The target is a DUF434 domain-containing protein from Eubacteriales: MAKISRRGFDENDKRWFSDKELMKLKKAKEEVEWLINRDYKIEPVVNFVSNKYQFSIRQRDAIKRSVCSYKKKMIRESKKLPIDKVSEGTIYIDGFNLIITLEVALSKGTLIIGTDENIRDLAGLRGTYKIIDKTEEALNLIGMFFNEYDPSEVIFYLDSPVSNSGNLKYKILDHTKNWKFNTDVVLVNNADIILDKLDRVVSSDAAIIDKCISYFNIAKEIIDKYIQEANIIDLNT

The starting binder is a nanobody, numbered sequentially along its chain: EVQLVESGGGLVQAGGSLRLSCVASGITLGDSSMAWYRQPPGNERDWVATIGRGGTNYADSVKGRFTVSRDNAKNTLYLQMNSLEPEDTATYYCWDPRRVIWGQGTLVTVSS

Predicted starting complex, target first:
């Protein structure tokens, strides 16, 4: 029985991402990117700039998820596959990354669109996961998307140490058993180090897409097409 | 029942070359992602190379020396290893991420 919940929703986000705060965040993002484009390390720079503006933890996380160097942006763009190539073979999905991002979108939780055009949540997976009412909705939207683009096979990778990963595997397999393409779910100790070596990966995780052979920005495509009411913060404008 | 069988390992002097093969049965490799890993004696398995539909990727320690390839007619994955160094001594495994299946491994020993 799925728990009714709003993943990633935080009432304080209306305060932290108000129009006035967005103006400060955009200025701070520009300062952070100026430094990381000069090979300064992201973590110390985000901390230094965020301390100047006295940003909350949520605002600091938003900056971190929004920024990338120009060099990394160009590399990520060069690896990004057009969506019509989904039909050409197997899709390798960062399962928690995609599912949680869609659950946050459906919950109207805060999403950040990065300089690299990838959408990232502020919910963060911290070793625990609970199946919620939005979980099945997210799987339905994934199925609707892939039904249109018809991949040959879809493989979800889940981190086995995350609580309820086995229950999520079962729910995915049960939900997808009637999909017209082959689907499987693989539990592994660390999905990131597997996916960051593959091609045709679905993830917005910077650590994965910086190292993988190629990737699809499918979370953004699904949100743009099916979740028009999602709360997307764009610090690039 | 999917099986991956590696071969081509052996003893080689530093600077030499070897070509490893991985023959798949029970599954068609096609253009899906396949990888090589290696396990040095007493150490963890390390990623070596991946071949996918749209390209290849290599660990920094083997870049320029190793080449991964495949022959779909033979359902076989290859690893060409050139300019071998003693640090390349390991059991080499091919790996199918779709099934999380390992081969049995083939031992490569590089002597100085």
């Amino acid at each position: 029985m799925a728990k009714i919940s709003r993943r990633g929703f935080d009432e304080n986000d209306k305060r932290w991402f108000s129009d006035k705060e967005l103006m400060k965040l955009k200025k701070a993002k520009e300062e952070v990117e100026w430094l990381i484009n000069r090979d300064y390390k992201i973590e110390p720079v985000v901390n230094f700039v965020s301390n100047k503006y006295q940003f909350s933890i949520r605002q600091r996380d938003a900056i971190k998820r929004s920024v990338c160097s120009y060099k990394k942006k160009m590399i990520r763009e060069s690896k990004k596959l057009p969506i019509d190539k989904v039909s050409e073979g197997t899709i390798y999905i960062d399962g928690f990354n995609l599912i949680i991002t869609l659950e946050v979108a459906l919950s109207k939780g805060t999403l950040i669109i990065g300089t690299d055009e990838n959408i990232r949540d502020l919910a963060g997976l911290r070793g625990t996961y609970k199946i919620i009412d939005k979980t099945e909705e997210a799987l339905n939207l994934i199925g609707m998307f892939f039904n249109e683009y018809d991949p040959s096979e879809v493989i979800f990778y889940l981190d086995s140490p995350v609580s309820n990963s086995g229950n999520l595997k079962y729910k995915i397999l049960d939900h997808t058993k009637n999909w017209k393409f082959n689907t499987d779910v693989v539990l592994v100790n660390n999905a990131d180090i597997i996916l960051d070596k593959l091609d045709r990966v679905v993830s917005s995780d910077a650590a994965i897409i910086d190292k993988c052979i190629s990737y699809f920005n499918i979370a953004k495509e699904i949100i743009d097409k099916y979740i028009q009411e999602a709360n997307i913060i764009d610090l690039n404008t | 029942e999917v099986q991956l069988v590696e071969s081509g390992g052996g003893l080689v002097q530093a600077g030499g070359s070897l070509r490893l093969s991985c023959v798949a049965s029970g599954i068609t490799l096609g253009d899906s992602s396949m990888a090589w890993y290696r396990q040095p004696p007493g150490n963890e398995r390390d990623w070596v190379a991946t071949i996918g539909r749209g390209g290849t990727n290599y660990a920094d320690s083997v870049k320029g020396r190793f080449t991964v390839s495949r022959d779909n007619a033979k359902n076989t994955l290859y690893l060409q290893m050139n300019s071998l160094e003693p640090e390349d001594t390991a059991t080499y495994y091919c790996w199918d991420p779709r099934r999380v299946i390992w081969g049995q491994g083939t031992l490569v020993t590089v002597s100085s």

All structures here are computed, and every effect on binding is a prediction drawn from them rather than a measurement.

## Position 32

The first variant puts methionine in place of the binder's Ser32, a CDR1 residue that only grazes target Tyr92. Computed binding goes down. Methionine reaches Tyr92 no better, and the contacts do not explain the loss.

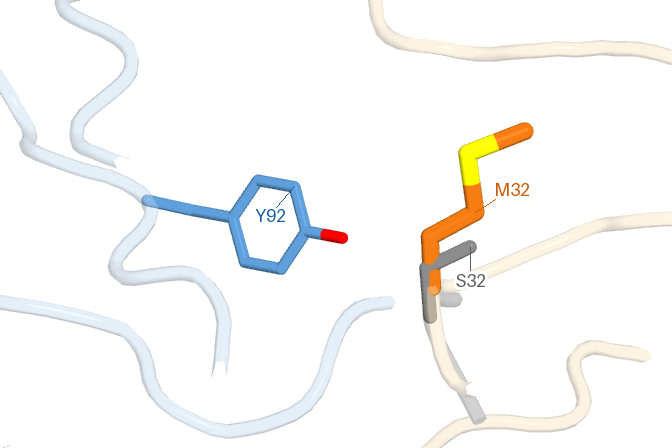
Methionine in place of Ser32 near target Tyr92, with the old side chain gray, the new one orange and target residues blue. Only one of the repeated predictions is pictured each time, with dashes for its possible hydrogen bonds; the description keeps to bonds found in a majority of the models.

## Positions 97 and 99

In CDR3, aspartate replaces Pro97, which lies against target Leu198 and hydrogen-bonds through its backbone to Tyr157. Leucine replaces Arg99, which brushes target Glu153 and Asp184. The predicted effect is negative. Asp97 keeps the backbone bond and engages Tyr92 and Ile155 instead of Leu198, while Leu99 finds no steady partner. Placing a carboxylate among hydrophobic residues may be costly.

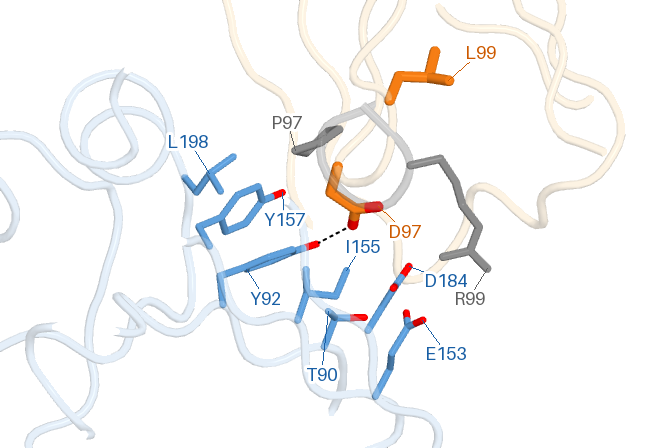
Aspartate at 97 and leucine at 99, with target Tyr92, Glu153, Ile155, Tyr157 and Leu198.

## Positions 56 and 57

CDR2 takes isoleucine in place of Thr56, which skims target Ile213, and threonine in place of Asn57, which rests on Ile213 and bonds to the target's Lys211 backbone. Predicted affinity falls sharply. No reliable pose emerges; threonine may be too short to reach Lys211, though either change could be responsible.

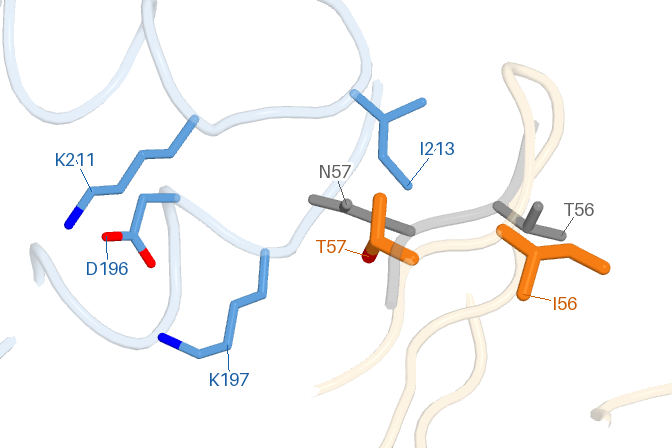
Isoleucine at 56 and threonine at 57, near target Lys211 and Ile213.

## Threonine at 33

The binder's Ser33, in CDR1, sits against target Tyr92, bonds to it through the backbone and also hydrogen-bonds to Asp199. With threonine there, computed binding is essentially unchanged, and serine stays. Thr33 adds packing on Leu198 but loses the bond to Tyr92, perhaps an even trade.

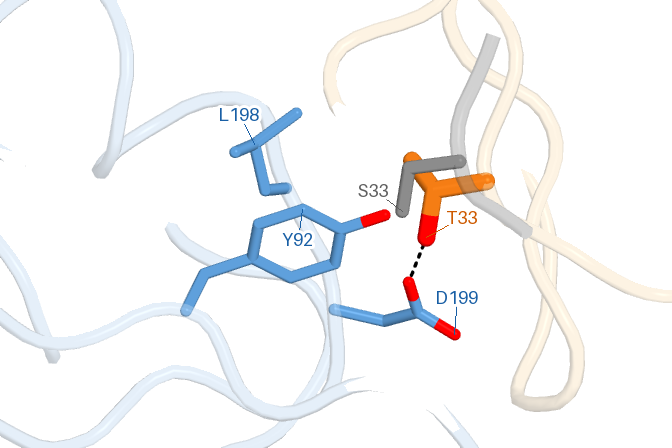
Threonine in place of Ser33, among target Tyr92, Leu198 and Asp199.

## Leucine at 33

Next comes leucine in place of the same serine, between target Tyr92 and Asp199. This variant scores far below the baseline. Its placement is uncertain, and the likeliest reading is that leucine is too bulky for the space.

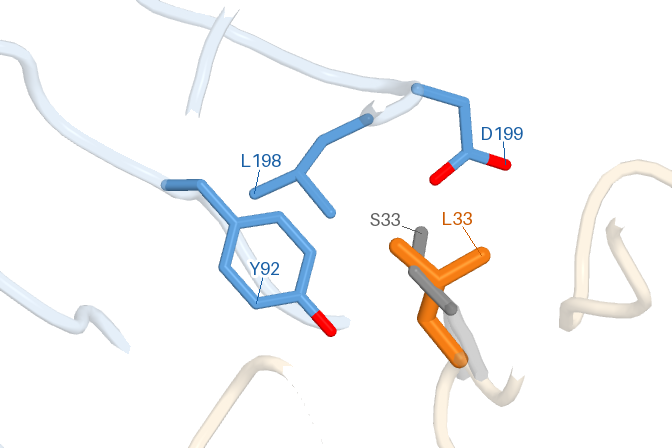
Leucine in place of Ser33, with target Tyr92, Leu198 and Asp199.

## Positions 31 and 53

Asparagine replaces the binder's Asp31, which has no steady contact, and alanine replaces Arg53, which forms a salt bridge with target Glu88 but crowds the like-charged Arg200. Predicted affinity rises, and this becomes the baseline. Asn31 bonds to the Glu88 backbone, while Ala53 retains arginine's backbone bond to target Asp199. The new bond and relief of repulsion together may outweigh the lost salt bridge.

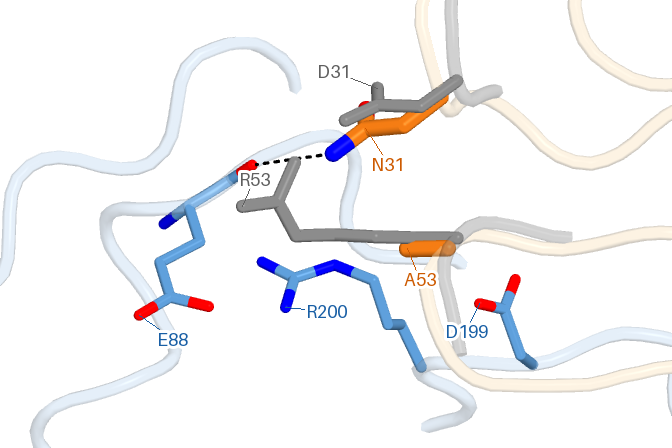
Asparagine at 31 and alanine at 53, with target Glu88, Asp199 and Arg200.

## Alanine at 33

Alanine goes in place of the binder's Ser33, which now touches target Tyr92 and Leu198 and hydrogen-bonds to Tyr92 and Asp199. The change is computed to be favorable and is carried forward. Ala33 keeps only the packing and backbone bond with Tyr92. Apparently a compact fit matters more than the hydroxyl, which must shed water to make its bonds.

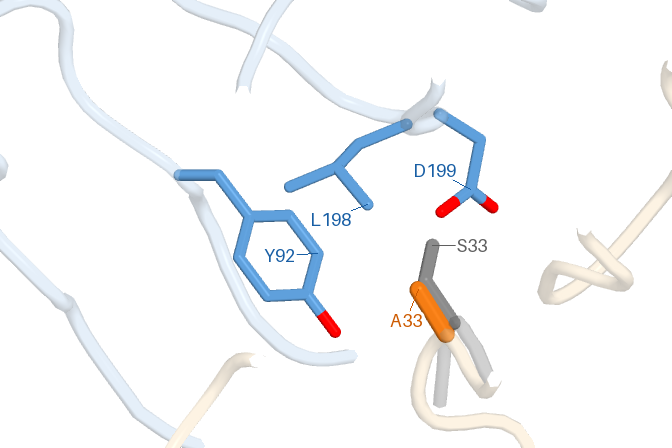
Alanine in place of Ser33, beside target Tyr92, Leu198 and Asp199.

## Positions 50 and 98

Tyrosine replaces CDR2's Thr50, which bonds to the target's Lys197 backbone and nestles against Lys197, Leu198 and Ile213. Asparagine replaces CDR3's Arg98, salt-bridged to target Glu153. Computed binding drops steeply, leaving no dependable pose. An oversized ring and a lost charge pair are both plausible causes.

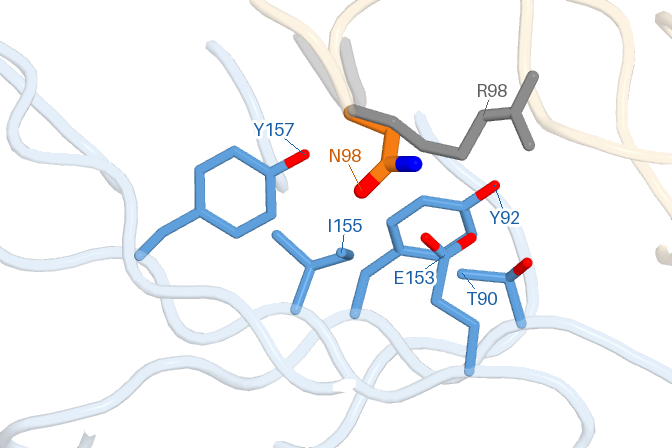
Asparagine in place of Arg98, laid onto the earlier design's pose near target Tyr92 and Glu153.

## Positions 54 and 100

This variant has threonine in place of the binder's Gly54, which hardly meets target Asp199, and leucine in place of Val100, which rests on target Val186. It scores above the baseline and replaces it. Thr54 packs against Leu81 and Arg200 and hydrogen-bonds to Asp199 and Ser214, while Leu100 spans Val186 and Val188. Both seem to fill unused space, though their contributions cannot be separated.

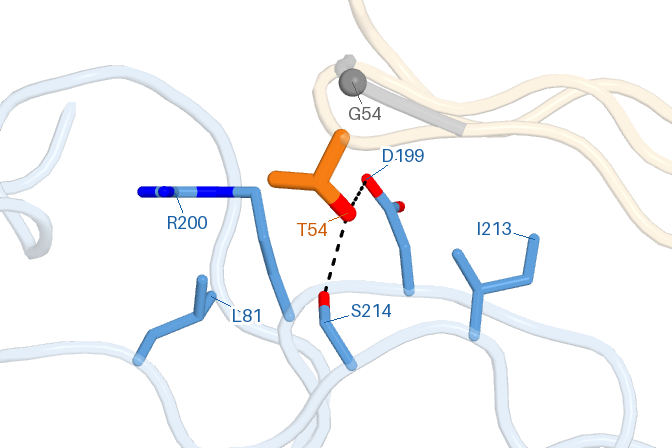
Threonine in place of Gly54, with target Leu81, Asp199, Arg200 and Ser214.

## Positions 31 and 32

Lysine replaces the binder's Asn31, bonded to the target's Glu88 backbone, and alanine replaces Ser32, in light contact with target Thr90 and Tyr92. The predicted effect is neutral, so the baseline stands. Lys31 has no steady partner and Ala32 remains peripheral, suggesting that the Asn31 bond is dispensable.

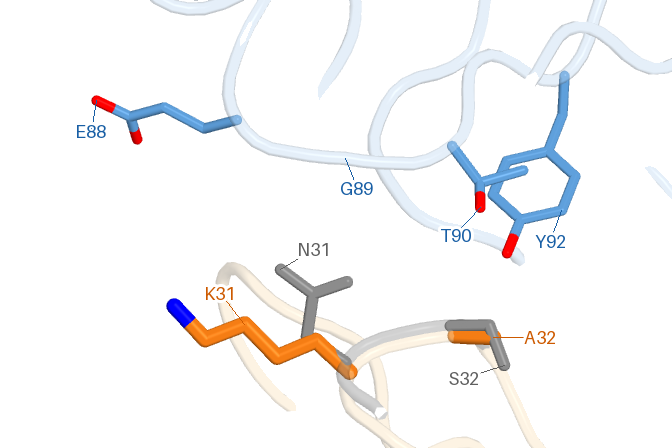
Lysine at 31 and alanine at 32, near target Glu88, Thr90 and Tyr92.

## Positions 33 and 57

Proline replaces the binder's Ala33, which lies on target Tyr92 and bonds to it, and serine replaces Asn57, the partner of target Lys211 and Ile213. The pair is computed to be strongly unfavorable, and no convincing pose forms. Proline lacks a backbone NH and serine has little reach, so either could break a hydrogen bond.

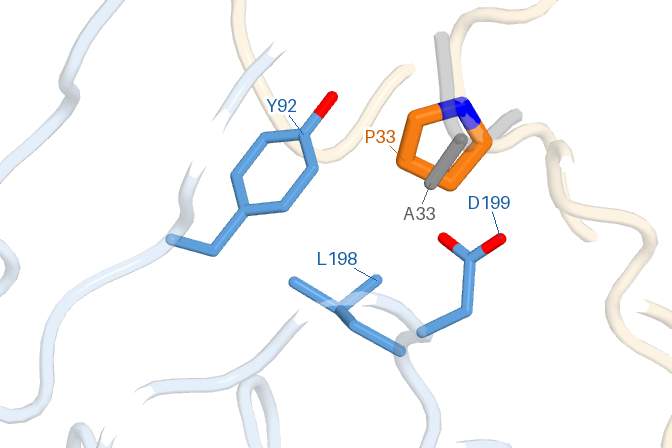
Proline in place of Ala33, with target Tyr92, Leu198 and Asp199.

## Positions 55 and 57

Tyrosine goes in place of the binder's Gly55, which brushes target Asp199 and Ile213, and tryptophan in place of Asn57, beside target Lys211. Predicted affinity falls a long way. The model cannot place this binder with confidence; the rings may crowd Ile213, or the loop may need its glycine.

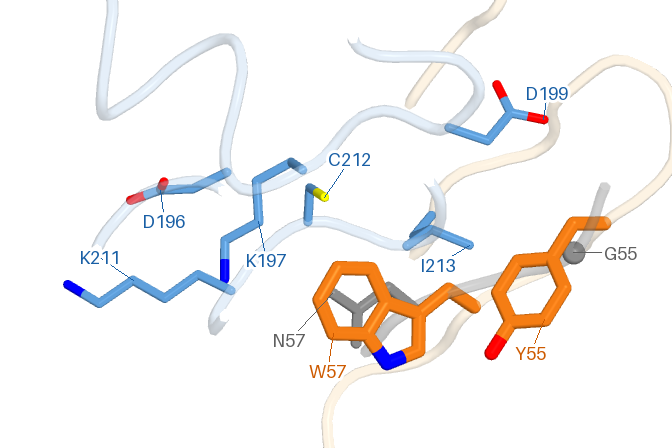
Tyrosine at 55 and tryptophan at 57, near target Asp199, Lys211 and Ile213.

## Positions 52 and 54

Glutamate replaces the binder's Gly52, just touching target Asp199, and isoleucine replaces Thr54, bonded to Asp199 and Ser214. The predicted effect is strongly negative. The binder adopts a different pose, with Glu52 against target Gly89 and Thr90 and Ile54 on Glu88. Glu52 also sits near Asp199, so bulk and repulsion may contribute.

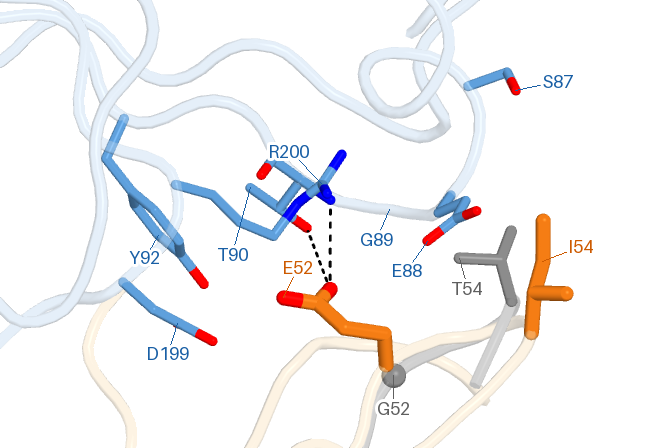
Glutamate at 52 and isoleucine at 54, with the old binder laid onto the new pose near target Glu88, Thr90 and Asp199.

## Positions 33 and 53

Valine replaces the binder's Ala33, on target Tyr92, and lysine replaces Ala53, whose backbone bonds to target Asp199. Computed binding goes down heavily. Both residues keep their backbone bonds and add packing, on Leu198 and Glu88 respectively, but binder Asn31 loses Glu88 and Thr50 loses Leu198. The added bulk may be displacing neighbors.

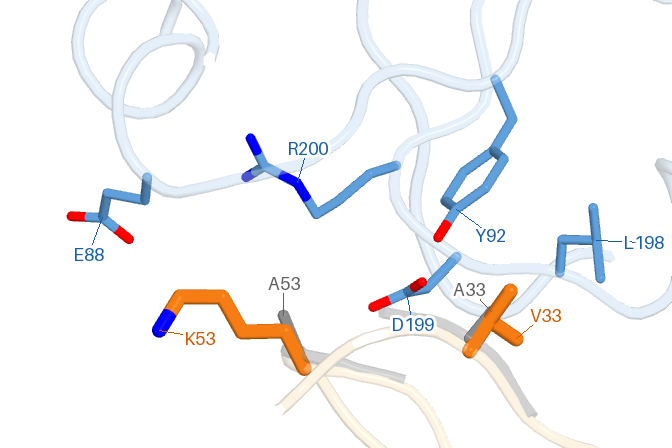
Valine at 33 and lysine at 53, with target Glu88, Tyr92, Leu198 and Asp199.

## Positions 50 and 55

Serine replaces the binder's Thr50, seated against target Lys197, Leu198 and Ile213, and arginine replaces Gly55, at the edge of Ile213. The variant scores far below the baseline, without a trustworthy pose. Losing threonine's methyl could loosen the packing, or arginine could disturb the loop.

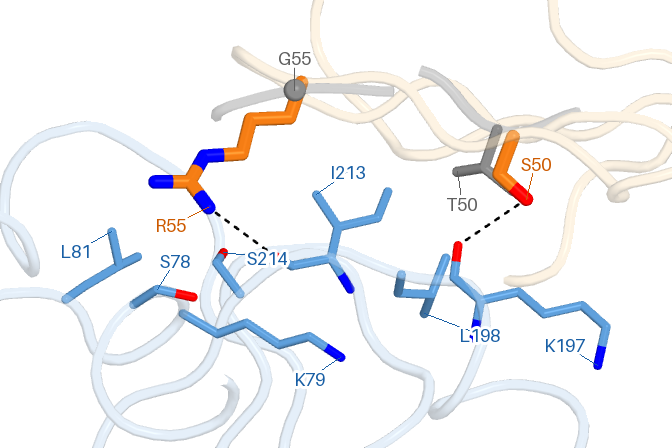
Serine at 50 and arginine at 55, near target Lys197, Leu198 and Ile213.

## Position 54

Arginine alone replaces the binder's Thr54, which contacts target Leu81, Asp199, Arg200 and Ser214. Predicted affinity falls. Arg54 leaves those partners for a salt bridge with Glu88, close to the target's positive Lys85. That bridge seems a poor exchange for the snug fit of a small residue.

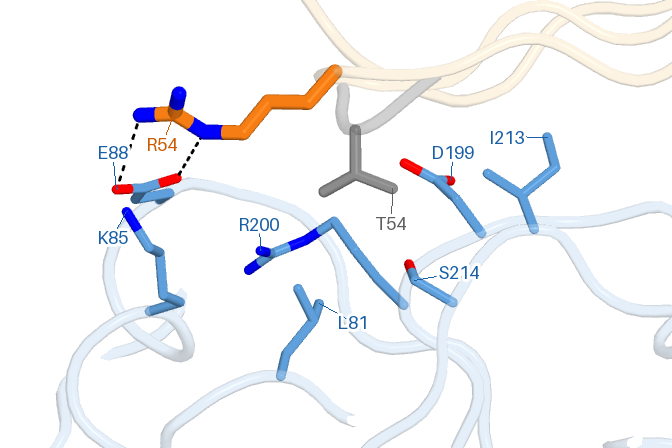
Arginine in place of Thr54, with target Lys85, Glu88, Asp199 and Ser214.

## Positions 54 and 57

Valine replaces the binder's Thr54, bonded to target Asp199 and Ser214, and lysine replaces Asn57, bonded to the target's Lys211 backbone. Computed binding holds level, and neither change is kept. Val54 only skims Asp199, whereas Lys57 preserves the Lys211 bond and Ile213 packing and also reaches the Asp196 backbone. A gain at 57 may offset a loss at 54, or both may matter little.

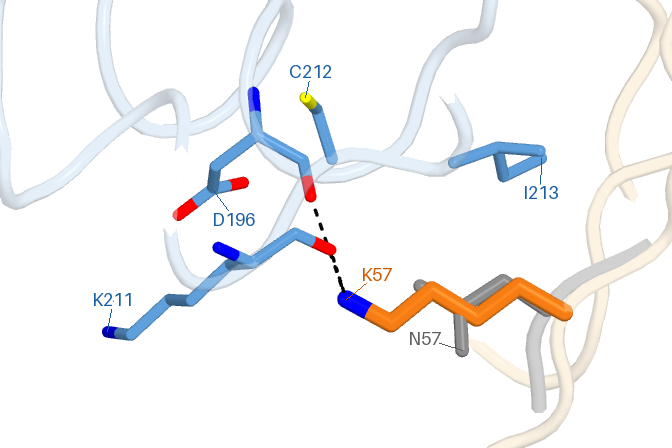
Lysine in place of Asn57, with target Asp196, Lys211 and Ile213.

## What the target wants

The best design carries Asn31, Ala33, Ala53, Thr54 and Leu100, and has a confidently modelled interface and far better predicted binding than the start: EVQLVESGGGLVQAGGSLRLSCVASGITLGNSAMAWYRQPPGNERDWVATIGATGTNYADSVKGRFTVSRDNAKNTLYLQMNSLEPEDTATYYCWDPRRLIWGQGTLVTVSS

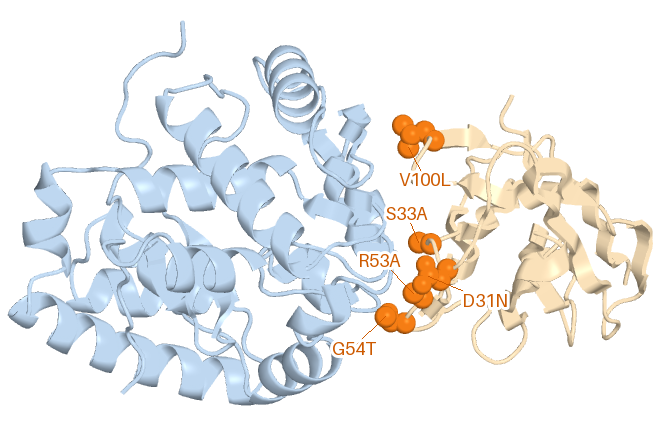
The final complex, with the target pale blue, the binder pale orange and side chains that differ from the start as orange spheres.

The predictions favor small binder residues around target Tyr92 and Asp199. Alanine does best at 33, where serine and threonine are tolerated and leucine is not. Alanine at 53 and threonine at 54 each arrive in a favorable pair, and both bond to Asp199 through their backbones. Variants with bulk at Gly52 or Gly55 fare badly, although each carries another change.

Around target Lys197 and Ile213, the models favor keeping Thr50, with framework Trp47 resting on Lys197, and a residue at 57 that can bond to the Lys211 backbone, such as asparagine or lysine. CDR3 supplies hydrophobic cover: Trp95 on target Ile194, Pro97 on Leu198, and Leu100 on Val186 and Val188. Its Arg98 and Arg99 pair with target Glu153.

The predictions discourage acidic residues at 52 or 97 and long basic ones at 53 or 54, though of these only Arg54 is tested alone. Reaching for a salt bridge with target Glu88, which is flanked by positive residues, appears less useful than fitting closely.